Mutating a minibinder against a bacterial nucleotidyltransferase domain

The binder covered a mixed surface on its target, a bacterial polymerase beta nucleotidyltransferase domain-containing protein. Exposed aromatic side chains lay on one target helix, aspartates sat on the neighbouring strands and loops, and a largely nonpolar patch lay beyond them. All structures and binding outcomes here came from computation, and none was measured.

Target sequence: MERFLRERIVETLRARLPGLLSIYAFGSRIAGTEGPGSDLDLAVLVEGYADPWELFDLAGVLADLAGIPVDLLDLRAASTVMQYQVLTRSQCWWARDLRARLFEAAVLSEKTALDEARAGLLADIERRGMVYGR

Starting binder, 77 residues: MSKREEVLIRIKLYQAFKEIYYVLLEAAAEASSSGSSSSEELLALAERYREAYKQLRRQLRKLYRKFKKEEEEEEEQ

Folding the sequences together gives this model.
């Protein structure tokens, strides 16, 4: 049962990651584009950063539990682009408290600032077209 | 270099390939929205990175299980 599996995954992550703040499911299984043998893509937010070794071990434990490949991402360690992509295409399976919501807001703010900075740079380049139009 | 360090380096490489895959997906979506013909090329490249990091993950899981088994046997000695 998919709901039962989700509950077991959340329980396992909470037990193994003591600073866990939130869990997100994303990727093809959330987008509805999965095929046979598609991964279960999960991202976790912890206080600080997760140990890559422990996260890899835990993904293997979850794969055995789920019977499908599981990929586990340390969300804080990912680039702003990747963080944004995950958060805007995910389901939040669990959150401890407001700190998860604050992190999400910070990512959206950083991505907006990045987009505005790139737009401003592009506008400056076009205004200076003589540099590149010569 | 220890066996643990060898596994950790490969975990980092696998994560880097995964990061590249998602960046390429974003680039492909942007190209599609702007009507650029590059979208198909970016998706094909993204698929190559997806295949690569999934294959690396499979190899890592085998290496990790072997490492854990050897550690367990050493502790019994």
């Amino acid at each position: 049962m998919e709901r039962f599996l989700r509950e077991r995954i959340v329980e396992t992550l909470r037990a193994r990651l003591p600073g866990l703040l939130s869990i997100y499911a994303f990727g093809s299984r959330i987008a509805g584009t999965e095929g046979p043998g598609s991964d279960l893509d999960l991202a976790v937010l912890v206080e600080g950063y997760a140990d890559p070794w422990e996260l890899f071990d835990l993904a293997g434990v979850l794969a055995d539990l789920a019977g499908i490949p599981v990929d586990l991402l340390d969300l804080r360690a990912a680039s702003t682009v990747m963080q944004y992509q995950v958060l805007t295409r995910s389901q939040c399976w669990w959150a401890r408290d407001l700190r998860a919501r604050l992190f999400e807001a910070a990512v959206l703010s950083e991505k907006t600032a990045l987009d505005e900075a790139r737009a401003g740079l592009l506008a400056d380049i076009e205004r200076r077209g003589m540099v590149y139009g010569r | 270099m220890s066996k643990r360090e060898e596994v950790l380096i490969r975990i980092k490489l696998y994560q880097a390939f995964k990061e590249i895959y998602y960046v390429l997906l974003e680039a492909a979506a942007e190209a599609s929205s702007s009507g650029s013909s590059s979208s198909e090329e970016l998706l094909a490249l993204a698929e190559r990175y997806r295949e690569a990091y999934k294959q690396l993950r499979r190899q890592l899981r085998k290496l990790y299980r072997k490492f854990k088994k050897e550690e367990e046997e050493e502790e019994e000695q």

Two binder helices formed the starting interface. Helix 1 ran from the target's W53 and F56, past D71, to S79, V81 and M82. Helix 2 met the target's D39, W53, F56 and D57. Each round mutated the reference, meaning the best design up to that point.

Round 1. Logged L8→D, Q15→A and R57→S. Predicted affinity for the target: maintained. In helix 1, D8 stayed against the target's W53 and added a hydrogen bond, while position 15 had no stable contact either way. In helix 2, S57 gave up the salt bridge to the target's D39, but the binder's K54 picked up bridges to D41 and D71, possibly compensating. The reference was unchanged.

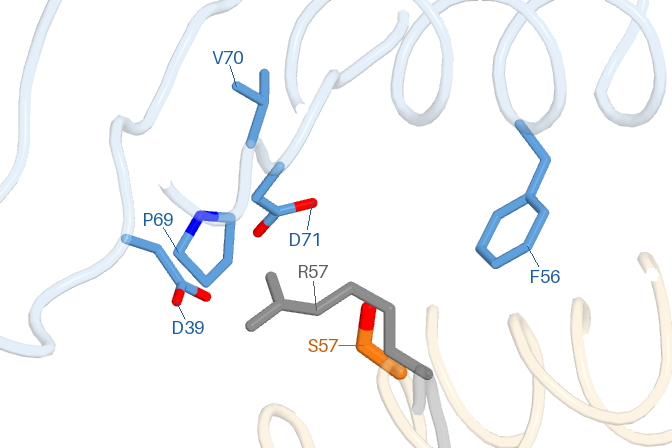
R57→S near the target's D39, F56 and D71, with the old side chain in gray, the new one in orange and target residues in blue. In every panel, a dashed line is a polar contact in that particular model; the discussion ignores those that don't recur across predictions.

Round 2. Versus the reference, F67→I was predicted to bind about equally well. The phenylalanine in helix 2 had rested against the target's W53, and isoleucine did not reach it. That contact appeared dispensable, and the mutation was not kept.

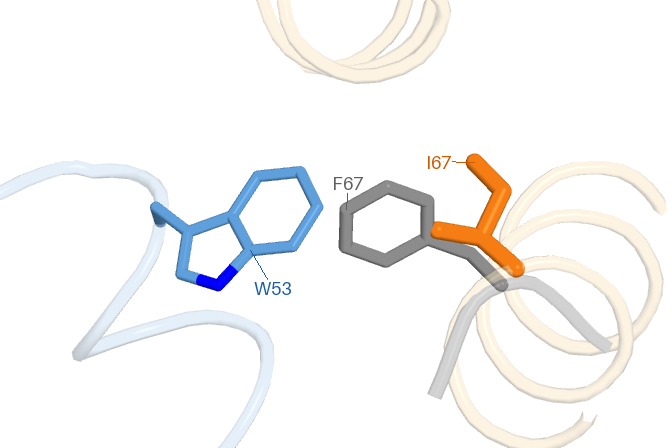
F67→I beside the target's W53.

Round 3. E26→P was binding-neutral in the prediction. The helix 1 glutamate had touched the target's V81 and formed a salt bridge with K111, whereas proline met only Q85. The bridge may have been worth little, as is common for exposed ion pairs. E26 stayed.

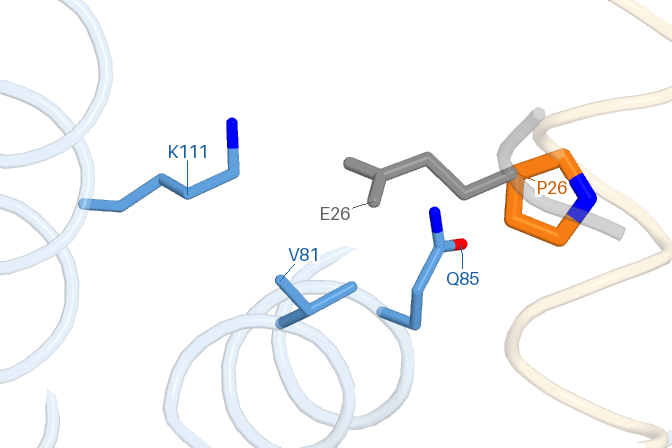
E26→P with the target's V81, Q85 and K111.

Round 4. Logged Y14→W. Computed affinity: essentially unchanged. The helix 1 tyrosine had hydrogen-bonded to the target's D71. Tryptophan instead lay against F56 and D71, and the binder's K18 lost its salt bridge to D71. Added packing seemed to offset the lost polar contacts, and Y14 was retained.

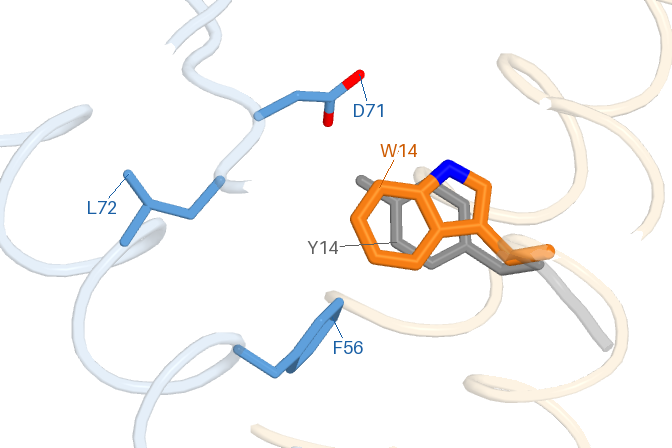
Y14→W among the target's F56, D71 and L72.

Round 5. Versus the reference, L8→F, Y22→N and F67→L together were predicted to bind worse. F8 touched the target's P52 as well as W53, and L67 remained on W53. In helix 1, N22 kept the target's M82 but lost F26, while the binder's K18 and E19 both came away from M82. Removing the tyrosine ring plausibly loosened this patch, although its effect was not isolated. The set was dropped.

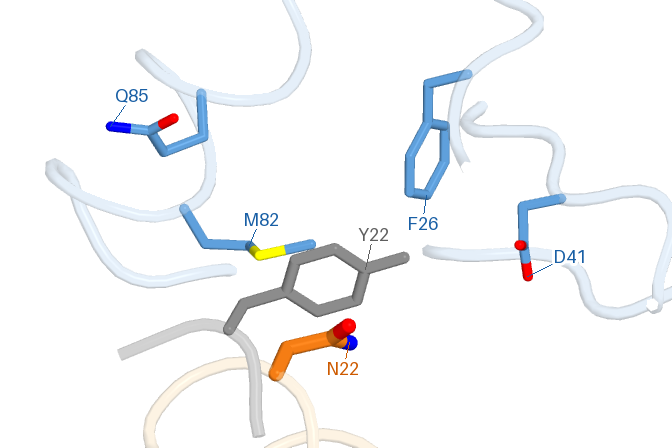
Y22→N with the target's F26, D41, M82 and Q85.

Round 6. L60→I was a predicted gain for binding. Both side chains reached from helix 2 to the target's F56. With isoleucine, the binder's R57 also settled against that ring, while its Y64 moved off. The branch near the backbone may have suited the space better, but the contacts gave no clear explanation. I60 entered the reference.

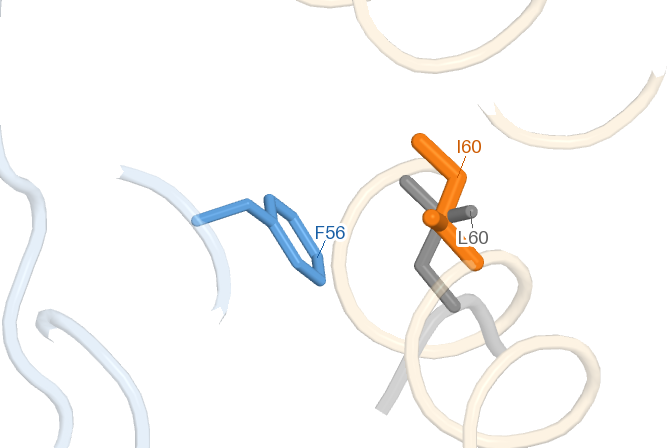
L60→I against the target's F56.

Round 7. Logged Y64→F. Predicted affinity: greatly improved. Removing the hydroxyl from this helix 2 residue cost a hydrogen bond to the target's D57, but the ring now lay against F56 as well as W53 and D57. The binder's R61 also gained a hydrogen bond to the backbone of F56. The hydroxyl had probably held the ring away from a better seat among the aromatics. F64 was carried forward.

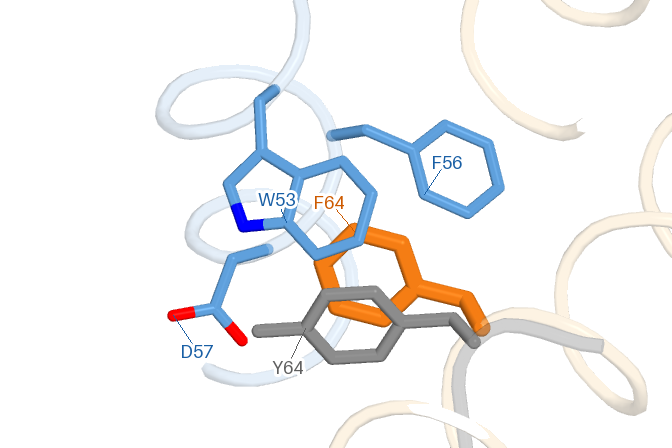
Y64→F with the target's W53, F56 and D57.

Round 8. Versus the reference, E19→D bound worse in the model. The helix 1 glutamate had hydrogen-bonded to both the side chain and the backbone of the target's S79. Aspartate kept the side-chain bond and the contact with M82, but lost the backbone bond and the packing against S79. In this setting its reach seemed too short, and E19 stayed.

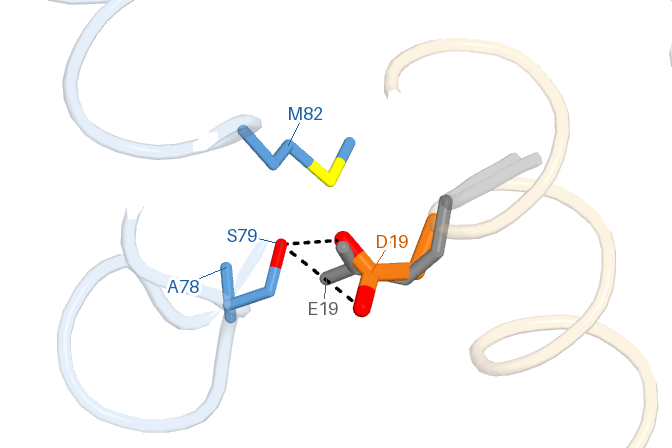
E19→D near the target's A78, S79 and M82.

Round 9. The combination of S2→T, K12→L and A29→R was a computed loss for binding. Position 2, in a loop, stayed clear of the target. In helix 1, L12 found the target's P52 and R29 came up against the similarly charged R89. The binder's L8 also left W53, and its E26 lost a salt bridge to R118. The cost could not be assigned to any one mutation, and none was kept.

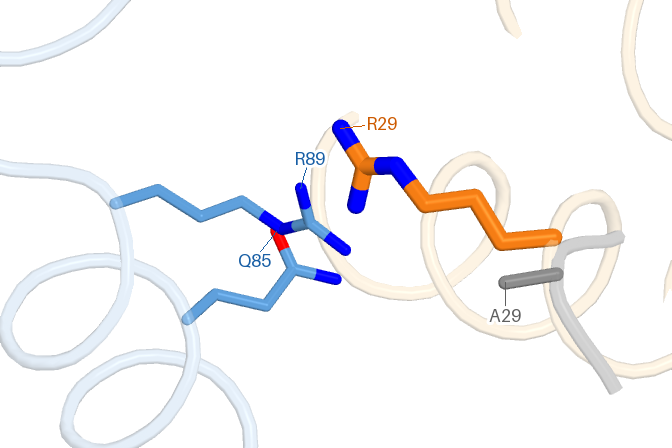
A29→R near the target's Q85 and R89.

Round 10. Logged R4→Y, I60→G and K68→V. Modelled affinity: worsened. Y4 stayed on the target's W53 without the arginine's salt bridge to D51, and V68 lost the lysine's bridge to the target's D57. G60 hardly reached F56. Glycine both removes packing and tends to destabilize helices, making it a likely contributor, though the lost bridges could also have mattered. The reference stood.

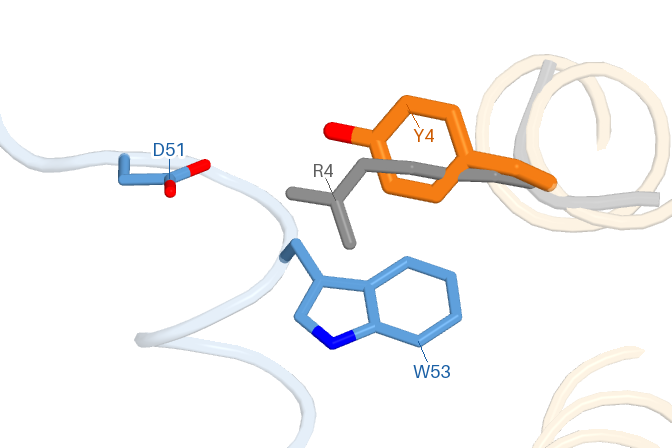
R4→Y beside the target's D51 and W53.

Round 11. Versus the reference, V7→I, E19→D, E26→Y and K68→M together were predicted to bind better. I7 stayed on the target's W53, and M68 traded a salt bridge with the target's D57 for contact with the same tryptophan. Y26 gave up bridges to K111 and R118 but escaped the like charge of D115, spreading over V81, Q85 and K111 with a hydrogen bond to the lysine. Unlike in round 8, D19 held both hydrogen bonds to S79, so its reach apparently depended on its surroundings. Broader nonpolar contact was a plausible source of the gain, and all four were carried forward.

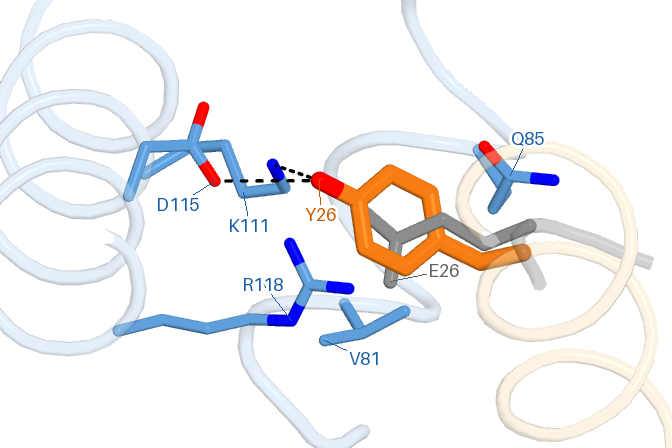
E26→Y with the target's V81, Q85, K111, D115 and R118.

Round 12. R65→P was a loss for predicted binding. The arginine had only grazed the target's D64, and proline made no stable contact. Nearby, the binder's R61 exchanged its hydrogen bond to the backbone of the target's F56 for one to V70. Proline probably disturbed helix 2 right beside the binder's F64, and it was rejected.

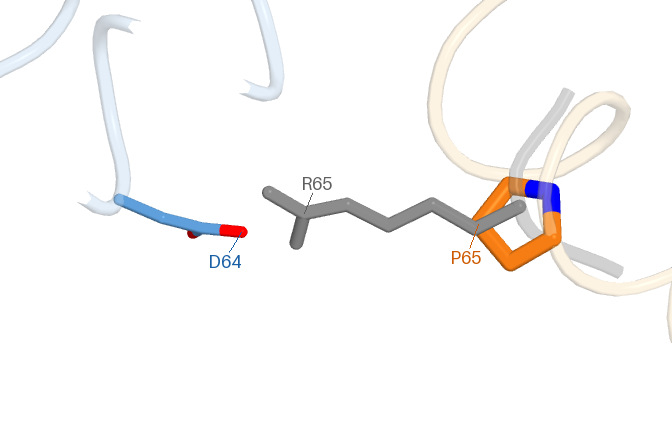
R65→P near the target's D64.

Round 13. Logged F67→H. Predicted affinity: maintained. Histidine took over the contact with the target's W53, and the binder's L8 added one with P52. Taken with round 2, this suggested a tolerant position at the interface rim. F67 remained.

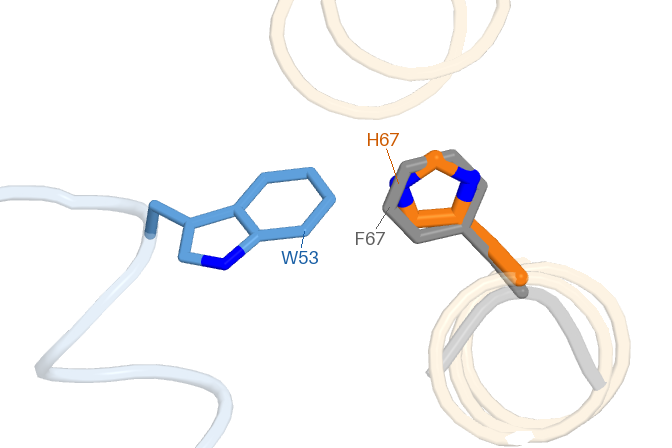
F67→H beside the target's W53.

Round 14. Versus the reference, R4→Q, K12→D and Q15→E together were predicted to bind far worse. Along helix 1, Q4 still met the target's W53, D12 lost a faint contact with P52, and E15 lost the glutamine's hydrogen bond to the backbone of L72. The binder's K18 also lost its salt bridge to D41. New carboxylates may have been poorly suited to the nonpolar surface around P52 and the acidic residues beyond it. All three were discarded.

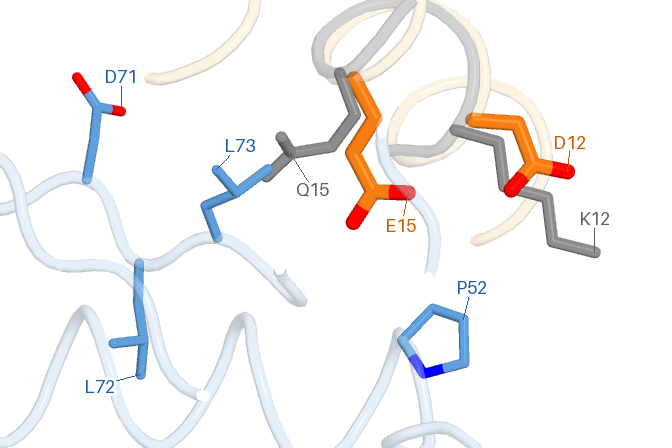
Q15→E and K12→D near the target's P52, D71, L72 and L73.

Round 15. A29→R was binding-neutral in the model. Where alanine had made no stable contact, arginine again lay against the target's R89, and the binder's E30 lost its salt bridge to R118. Neither had much net effect, suggesting that this mutation alone had not caused the loss in round 9. A29 stayed.

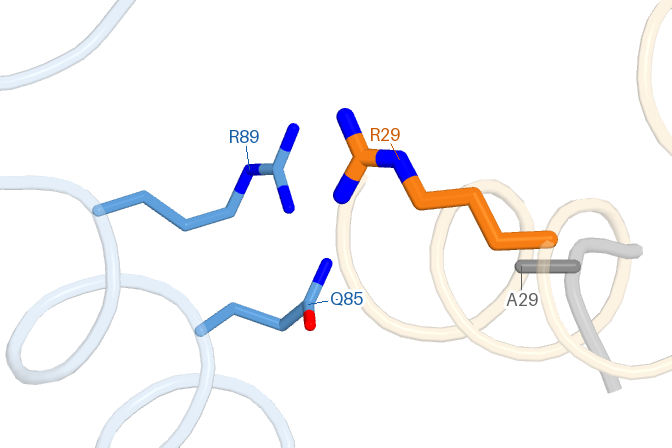
A29→R with the target's Q85 and R89.

Round 16. Logged K18→N, I60→K and F67→L. Predicted affinity: sharply worsened. The binder could no longer be placed reliably, so its new contacts were unknown. K18 had bridged the target's D41 and D71 and touched M82, I60 had rested on F56, and F67 on W53. Since position 67 had proved tolerant, a charge against F56 or a short polar residue at 18 seemed likelier causes. The set was dropped.

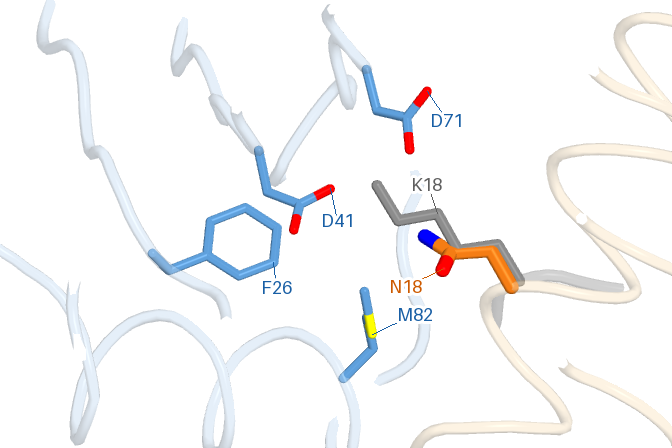
K18→N with the target's F26, D41, D71 and M82.

Round 17. Versus the reference, R4→N, R57→K, R65→Y and F67→M together were computed to bind far worse. N4 and M67 both stayed on the target's W53, and Y65 had no stable partner. K57 preserved the salt bridges to the target's D39 and D71 and added contacts with F56 and the V70 backbone. Helix 1 lost some contacts, including the bond from Q15 to the target's L72, but these changes did not explain so large a drop. Nothing was kept.

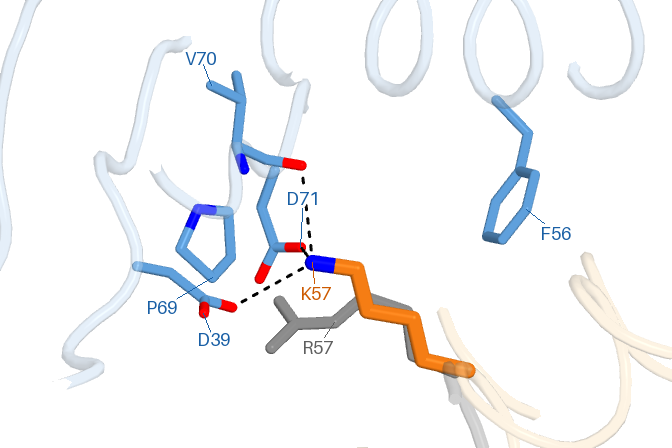
R57→K among the target's D39, F56, P69, V70 and D71.

Round 18. The combination of K12→L, Q15→I and K18→I was a predicted gain for binding. Along helix 1, L12 settled on the target's P52, while I15 lost the hydrogen bond to L72 and only brushed P52 and L73. I18 gave up the salt bridges to D41 and D71 and lay against D71, L73 and M82. The binder's I11 also gained P52 and W53. A more continuous nonpolar face seemed to outweigh the lost polar contacts, and all three entered the reference.

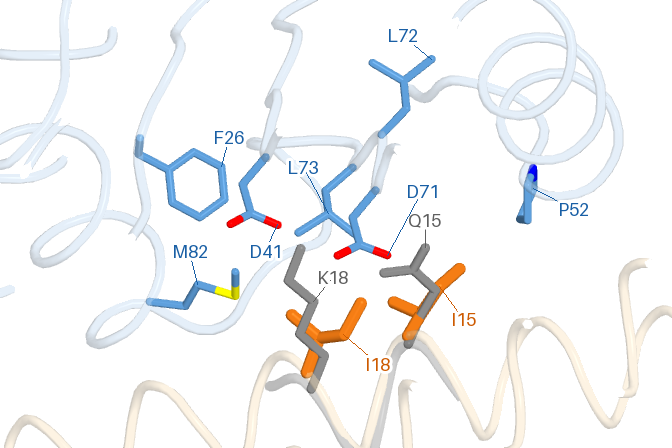
K18→I and Q15→I near the target's D41, P52, D71, L73 and M82.

Round 19. Logged Y14→E, I18→L and Y26→R. Modelled affinity: greatly worsened. E14 lost the hydrogen bond to the target's D71, and L18 kept L73 and M82 but left D71. R26 retained V81, lost Y84 and Q85, and brought a positive charge close to K111. The binder's D19 also lost its hold on M82 and the S79 backbone. Losing both tyrosine rings probably contributed, although no mutation was isolated. The set was rejected.

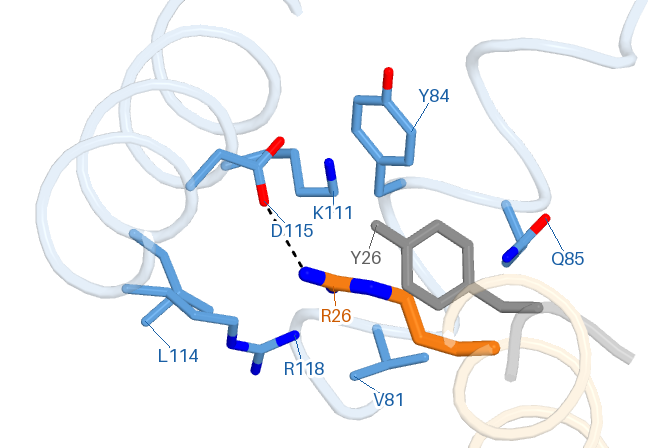
Y26→R with the target's V81, Y84, Q85 and K111.

The best design was the one from round 18, which had a confidently modelled interface and was predicted to bind far better than the start. It carried V7→I, K12→L, Q15→I, K18→I, E19→D, E26→Y, L60→I, Y64→F and K68→M.

Final binder: MSKREEILIRILLYIAFIDIYYVLLYAAAEASSSGSSSSEELLALAERYREAYKQLRRQIRKLFRKFMKEEEEEEEQ

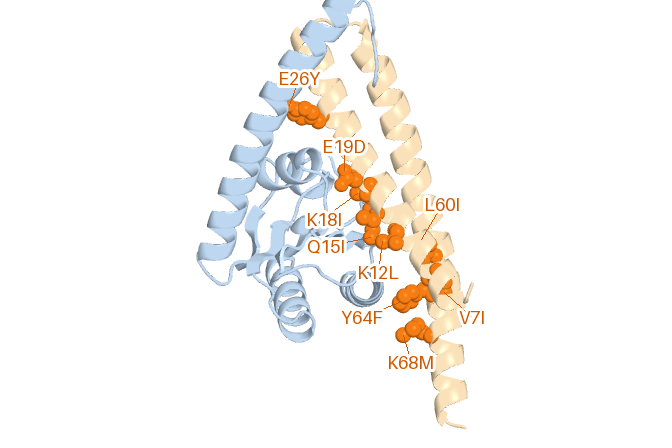
The final complex, with the target in pale blue, the binder in pale orange and side chains that differ from the start as orange spheres.

The predictions favored nonpolar cover for the target's W53 and F56. Phenylalanine at binder position 64 and isoleucine at 60 had the firmest support, each having helped on its own, with I7, I11 and M68 around them. Position 67 was permissive. Nonpolar residues at binder positions 12, 15 and 18 were favored as a group over the target's P52, L73 and M82, as were tyrosine at 22 against F26 and M82 and tyrosine at 26 against V81, Y84, Q85 and K111.

The favored design also kept polar contacts: an aromatic residue at 14 hydrogen-bonded to the target's D71, a carboxylate at 19 reaching both the side chain and backbone of S79, and K54 and R57 paired with D39. Several salt bridges, however, were given up without a net predicted cost. The predictions argued against proline at binder position 65 and against aspartate at 19 as a lone change. Less certainly, because they were tried only in combinations, they disfavored glycine or lysine at 60, acids at 12, 14 and 15, asparagine at 18 or 22, and arginine at 26.